The starting design is a 91-residue minibinder that lays a sheet and a helix against the head-tail joining protein from Marinomonas. Structures and outcomes here are all computed, with each effect resting on a prediction of the interface rather than a measurement.

Target sequence: MSDPFAMLDDAVVEHFGMAGTATDLEGNVTPIKVDVNDSFLDLMSGDVTINASEPKLGGKGIDWITQDHELEIKGARYRVNRDPETDIHGWSEIQVSRIYDQN

Starting design: SPPLSRLQFLIVKLVIIMVGKEKAVFHVRVFDFDTGRIVDLVIEAWQDDNGKPQISVEASAPLSKRKINEVFRLVREAGKTGRYEYHVIRQ

Predicted starting complex, target first:
Amino acid sequence: MSDPFAMLDDAVVEHFGMAGTATDLEGNVTPIKVDVNDSFLDLMSGDVTINASEPKLGGKGIDWITQDHELEIKGARYRVNRDPETDIHGWSEIQVSRIYDQN
Amino acid sequence: SPPLSRLQFLIVKLVIIMVGKEKAVFHVRVFDFDTGRIVDLVIEAWQDDNGKPQISVEASAPLSKRKINEVFRLVREAGKTGRYEYHVIRQ
């Protein structure tokens, strides 16, 4: 049964989440699906309003992601800035930074 | 306070209706500081016959995908603070 917020969170991840991967220090790769709030990705999708200051990810079942992981979503790579903040409903938010490989 | 804290939605009212145990209906009223408009949304979340999560969003004015995602985040925050009405409808 039915926590309406859990139902909404599941549906949001399913239909608005982006597929990606998390790679640990040992090179183990785990698939993830997360809600991405990154102004650069929003701008490339054609949205006209940019208000997010720092990229962050949201989702369920991702509280295992730590600063020891590197994330990749739609070709963009991210480091994890601090351990996830997870609410009592199991939704986690993770502050991240873009990684640029060259230069 | 910085102007950017007022350039997003402000949730004005959130009413949640559970239809039986199968559908959650979120009636959301937001104030859009960018346009100065009140926007009413109806968001429905359910599982289809295969158990796959589904969602429907209707809004009284056009909203970008980014703004719809911001509404989802604001609903989540309202849930943390208990700032909503909650009803159950049996079918």
């Amino acid at each position: 049964m039915s926590d309406p917020f859990a139902m909404l969170d599941d549906a949001v991840v399913e239909h608005f989440g982006m597929a990606g991967t998390a790679t640990d220090l040992e090179g183990n790769v785990t698939p993830i699906k997360v809600d991405v709030n990154d102004s650069f990705l929003d701008l490339m999708s054609g949205d006209v309003t940019i208000n997010a200051s720092e990229p962050k990810l949201g989702g369920k079942g991702i509280d295992w992601i730590t600063q020891d992981h590197e994330l990749e979503i739609k070709g963009a790579r991210y480091r994890v800035n601090r351990d996830p903040e997870t609410d009592i409903h199991g939704w986690s938010e993770i502050q991240v930074s873009r990684i640029y490989d060259q230069n | 306070s910085p102007p950017l804290s007022r350039l997003q939605f402000l949730i004005v009212k959130l009413v949640i209706i559970m239809v039986g145990k199968e559908k959650a209906v979120f009636h959301v009223r937001v104030f859009d500081f960018d346009t100065g408009r009140i926007v009413d949304l109806v968001i429905e979340a359910w599982q289809d016959d295969n158990g796959k999560p589904q969602i429907s969003v209707e809004a009284s004015a056009p909203l970008s995908k980014r703004k719809i995602n911001e509404v989802f985040r604001l609903v989540r925050e309202a849930g943390k603070t208990g700032r909503y009405e909650y009803h159950v409808i049996r079918q």

The binder's sheet covers the target's first helix, including P4, F5, M7, L8 and A11. The binder's helix runs past target V12 and F16 and reaches toward several acidic residues, among them D9, D35, D42 and D87.

The first design changes F to Q at position 26, on the binder's second strand, where the ring rests against target P4, F5 and L8. The prediction is a large loss in affinity, and the binder can no longer be placed with confidence. A polar amide is probably a poor substitute for a ring in this greasy patch.

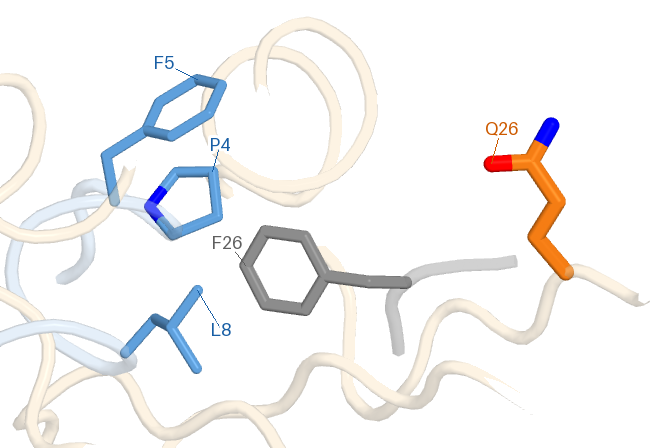
F to Q at position 26, overlaid on the earlier pose by target P4, F5 and L8, with the old side chain gray, the new one orange and target residues blue. Throughout, dashed lines are the polar contacts of just the one model drawn; the text counts only contacts that most of the models share.

Next comes Y to F at position 86, a fifth-strand residue with no steady target contact. What follows is an enhancement of predicted binding, and this becomes the running best. F86, which simply lacks the hydroxyl, has no steady contact either. Elsewhere binder R66 shifts toward target D38 and L41, but the contacts don't explain the gain.

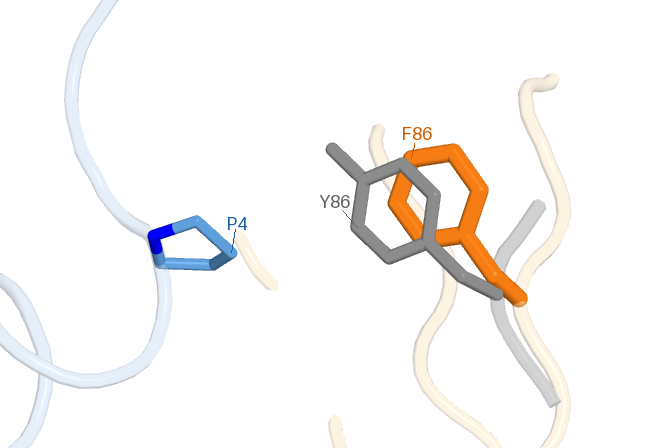
Y to F at position 86, near target P4.

With V to D at position 19, a first-strand residue that makes no lasting contact, modelled binding remains comparable. The aspartate also stays clear of the target. Binder E22 and G79 gain hydrogen bonds to target S2 and H89, to no net benefit, and the change is dropped.

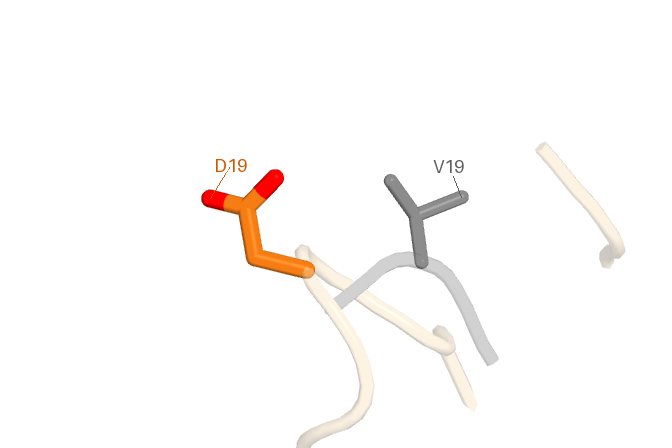
V to D at position 19, with the old binder overlaid on the new pose and no target residue close enough to draw.

On the binder's helix, R76 forms a salt bridge with target D9 and leans on W91. On this prediction, R to K at position 76 would make binding weaker. Lysine touches D9 but loses the bridge and W91. Arginine's flat, charged tip seems better suited to serving an acid and an aromatic ring together.

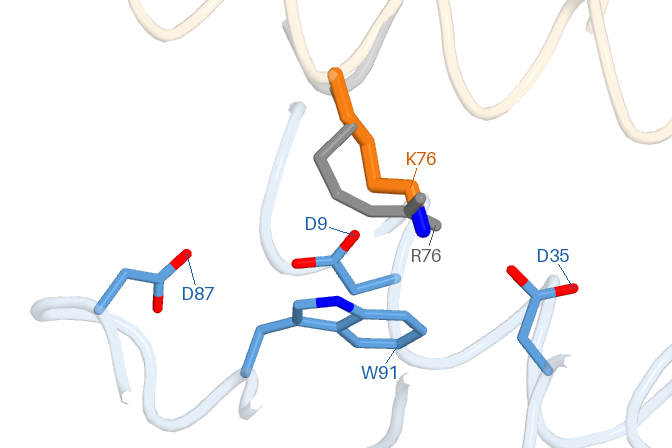
R to K at position 76, with target D9, D35, D87 and W91.

The next design changes K to A at position 65, a helix residue lying against target F16. The result is predicted to bind about as tightly as the running best. Alanine loses the contact, which suggests the lysine contributes little overall. K65 stays.

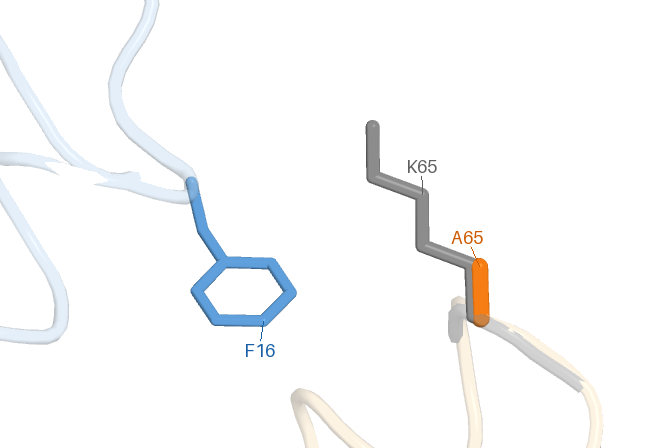
K to A at position 65, beside target F16.

K to E at position 80 reverses the charge of a helix residue that touches target D87. The computed result is a loss in affinity. Glutamate still reaches D87, but now two negative charges sit together and probably repel.

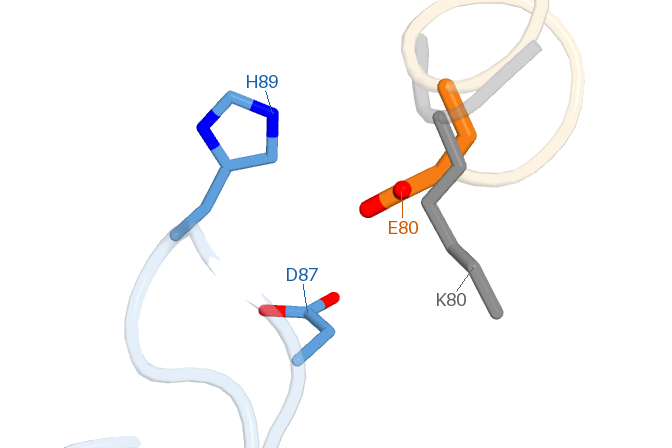
K to E at position 80, with target D87 and H89.

The same lysine beside target D87 is then changed by K to H at position 80. Predicted binding is severely impaired, and no reliable pose emerges. Histidine is shorter and mostly uncharged, so it may be a poor partner for the acid, though that doesn't explain why it fares worse than glutamate.

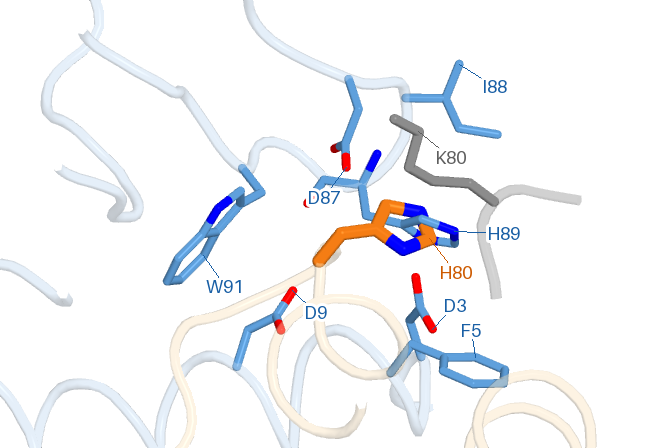
K to H at position 80, overlaid on the earlier pose near target F5, D9, D87, H89 and W91.

After K to E at position 65, where lysine touches target F16, modelled binding improves, and the change joins F86 in the running best. Glutamate keeps the F16 contact, while neighboring binder R66 moves its salt bridge from target D42 to D47. Since alanine made no difference, removing the positive charge seems insufficient. The glutamate may help by repositioning its neighbor.

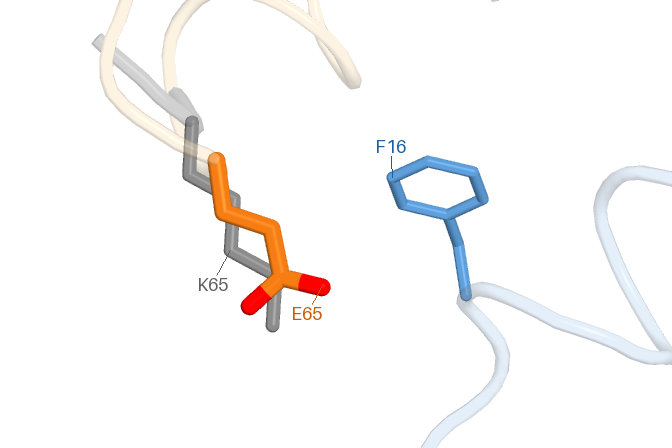
K to E at position 65, beside target F16.

Binder Q54, on the fourth strand, only grazes target A11 and H15. Q to F at position 54 is expected to leave binding much the same. The ring is just as marginal, so its hydrophobic surface probably finds little to bury itself against. It is not kept.

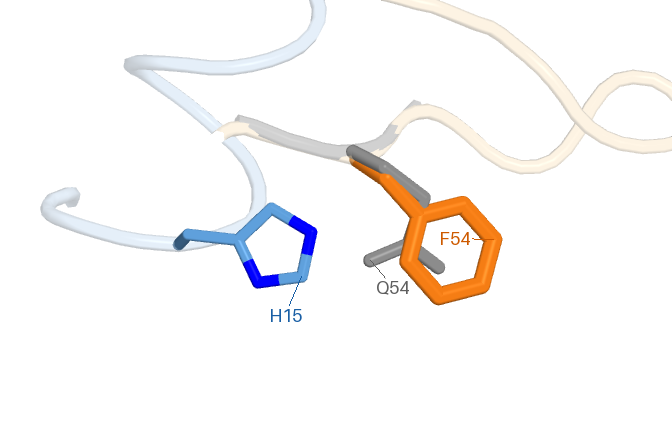
Q to F at position 54, near target H15.

Next door, P53 sits against target D10, A11 and E14, with a backbone hydrogen bond to H15. P to E at position 53 gives a far looser predicted binder than the running best. Those contacts survive, but the new negative charge lies close to D10. Repulsion is a likely cause, and losing proline's rigidity may add to it.

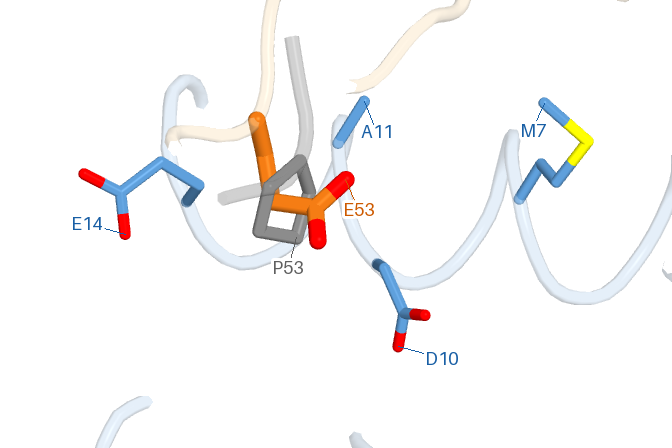
P to E at position 53, with target M7, D10, A11 and E14.

R to A at position 66 removes a helix side chain that touches target D42 and forms a salt bridge with D47. Computed affinity falls sharply. Alanine holds no contact, binder I68 leaves target F16, and binder R73 switches its bridge from D35 to D38. The arginine may help seat the helix along this acidic stretch.

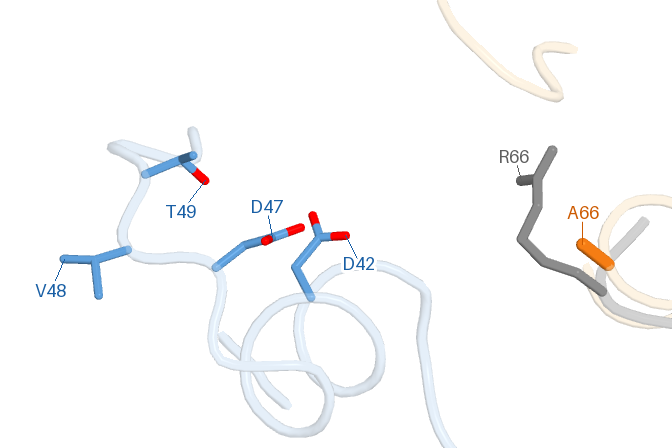
R to A at position 66, with target D42, D47, V48 and T49.

The binder is next changed by R to H at position 76, replacing the partner of target D9 and W91. Modelled binding is badly impaired. Histidine touches W91 and hydrogen bonds to D9, but the pose shifts and binder R66 loses target D47. A short, mostly neutral ring apparently cannot reproduce arginine's reach and charge.

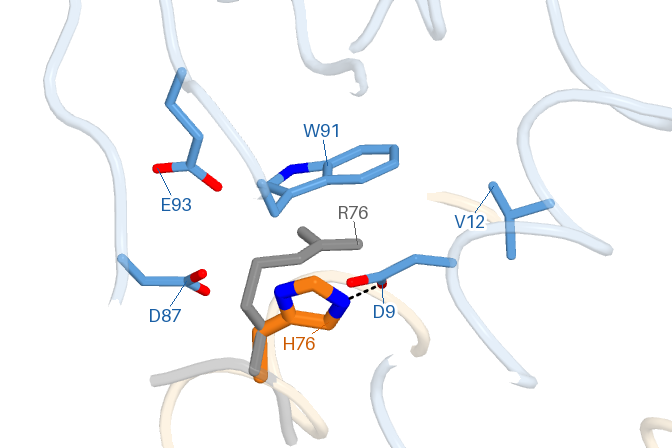
R to H at position 76, with target D9, V12, D87, W91 and E93.

On the first strand, binder I16 rests on target P4 and F5. After I to F at position 16, predicted binding stays comparable. The ring touches target M1, S2, P4 and M7, and binder L14 picks up P4 and F5, but binder M18 and A24 lose contacts. This looks like an even trade, and isoleucine stays.

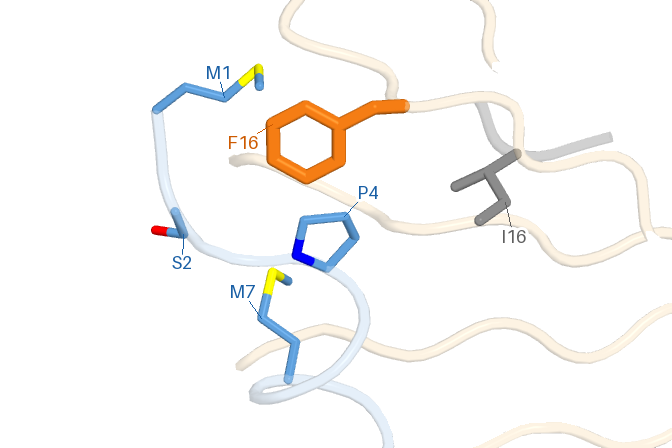
I to F at position 16, with the old binder overlaid on the new pose by target M1, S2, P4 and M7.

R to K at position 76 returns, now with E65 present and the arginine still engaging target D9 and W91. On this prediction, binding would be much weaker. Lysine keeps both the salt bridge and W91 this time, while binder I16 and M18 lose contacts with the target's first helix. Charge alone appears insufficient, so arginine's shape probably matters too.

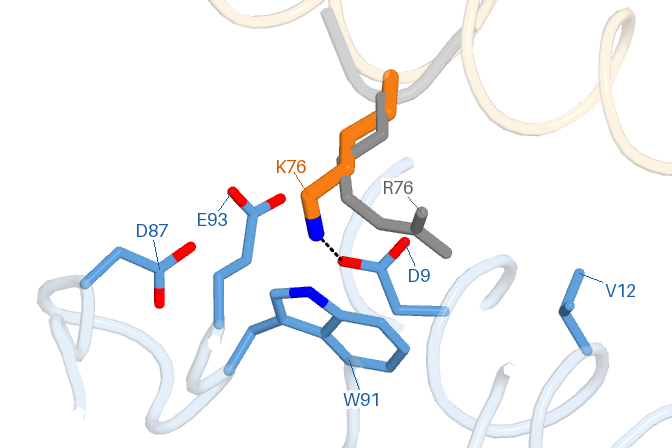
R to K at position 76 in the E65 design, with target D9, V12, D87, W91 and E93.

R to S at position 66 replaces the arginine that reaches target D42 and D47. The resulting design is predicted to bind more loosely than the running best. Serine hydrogen bonds to target D38, which may explain why it costs less than alanine. Again, though, binder I68 loses target F16 and binder R73 loses its bridge to D35.

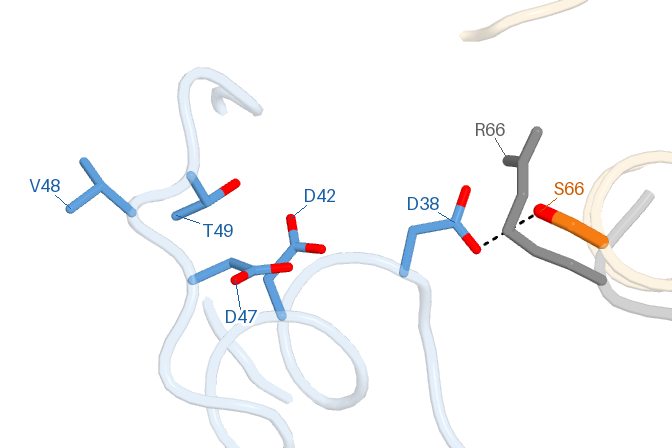
R to S at position 66, with target D38, D42, D47, V48 and T49.

K to R at position 80 swaps the lysine touching target D87 for another positive residue. The prediction is a gain in affinity, and the change enters the running best. Arginine forms salt bridges with both D87 and E93, its broad tip apparently spanning the acids as lysine, histidine and glutamate do not. Binder R66 lets go of target D47, so that particular bridge seems dispensable.

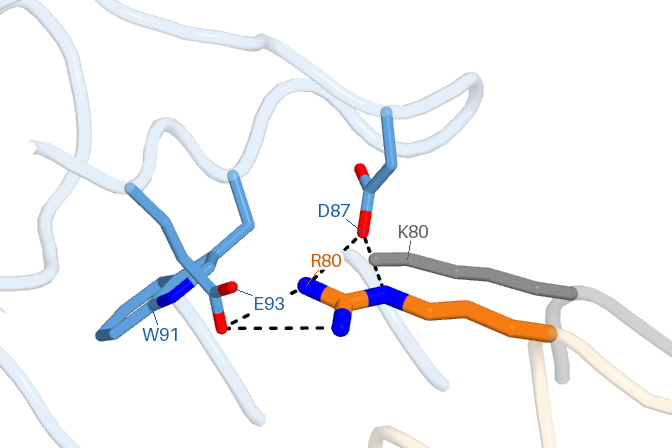
K to R at position 80, with target D87, W91 and E93.

The binder is changed by Q to E at position 47, a third-strand residue without steady target contact. There is no net effect on computed binding. The glutamate is probably too far from the target for its charge to matter, and it is not kept.

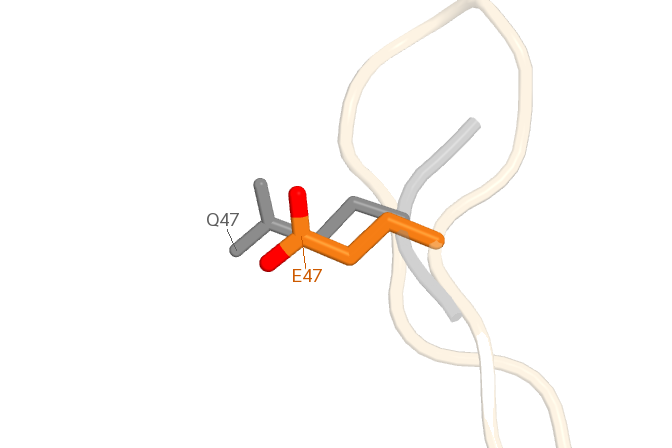
Q to E at position 47, with no target residue close enough to draw.

With R to F at position 76, again replacing the partner of target D9 and W91, predicted binding deteriorates greatly. The ring touches target L8, D9 and V12 but cannot form a salt bridge, and binder I68, R73 and Y84 lose contacts. Hydrophobic packing seems unable to replace what arginine supplies.

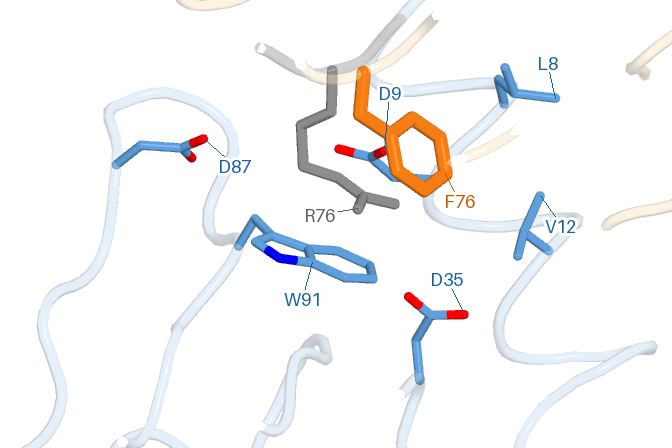
R to F at position 76, with target L8, D9, V12, D35, D87 and W91.

The best design overall carries Y to F at position 86, K to E at position 65 and K to R at position 80. It is predicted to bind far better than the start, with a confidently modelled interface in which binder F86 now touches target P4.

Final design: SPPLSRLQFLIVKLVIIMVGKEKAVFHVRVFDFDTGRIVDLVIEAWQDDNGKPQISVEASAPLSERKINEVFRLVREAGRTGRYEFHVIRQ

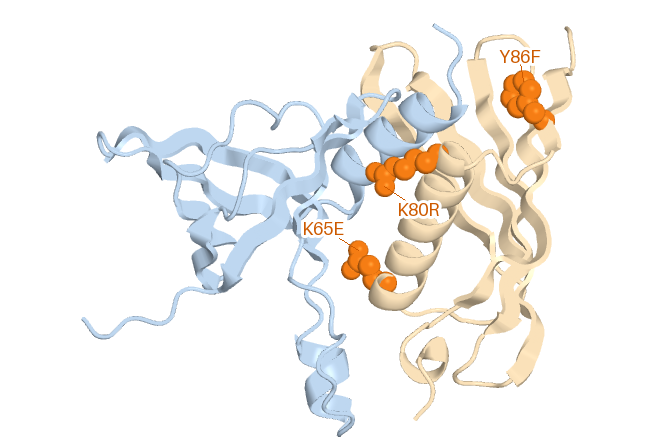
The final complex, with the target pale blue, the binder pale orange and the changed side chains as orange spheres.

The predictions favor a hydrophobic face over the target's first helix. Binder F26 covers target P4, F5 and L8, with I16, M18, A24, A45 and V75 around it, while binder I55, I68 and F72 gather on target F16. Position 16 accepts isoleucine or phenylalanine, and position 53 does better with proline than with an acid.

Around that core, the predictions favor arginine: at position 76 for target D9 and W91, at 80 for D87 and E93, and at 66, although its partners vary and it is not among the final design's main contacts. They also prefer glutamate at 65 and phenylalanine at 86, for less certain reasons. They argue against a polar residue at 26, acids beside target D10 or D87, and replacing those arginines, even with lysine at 76. The changes tried at positions 19, 47 and 54, on or beyond the rim, make little predicted difference.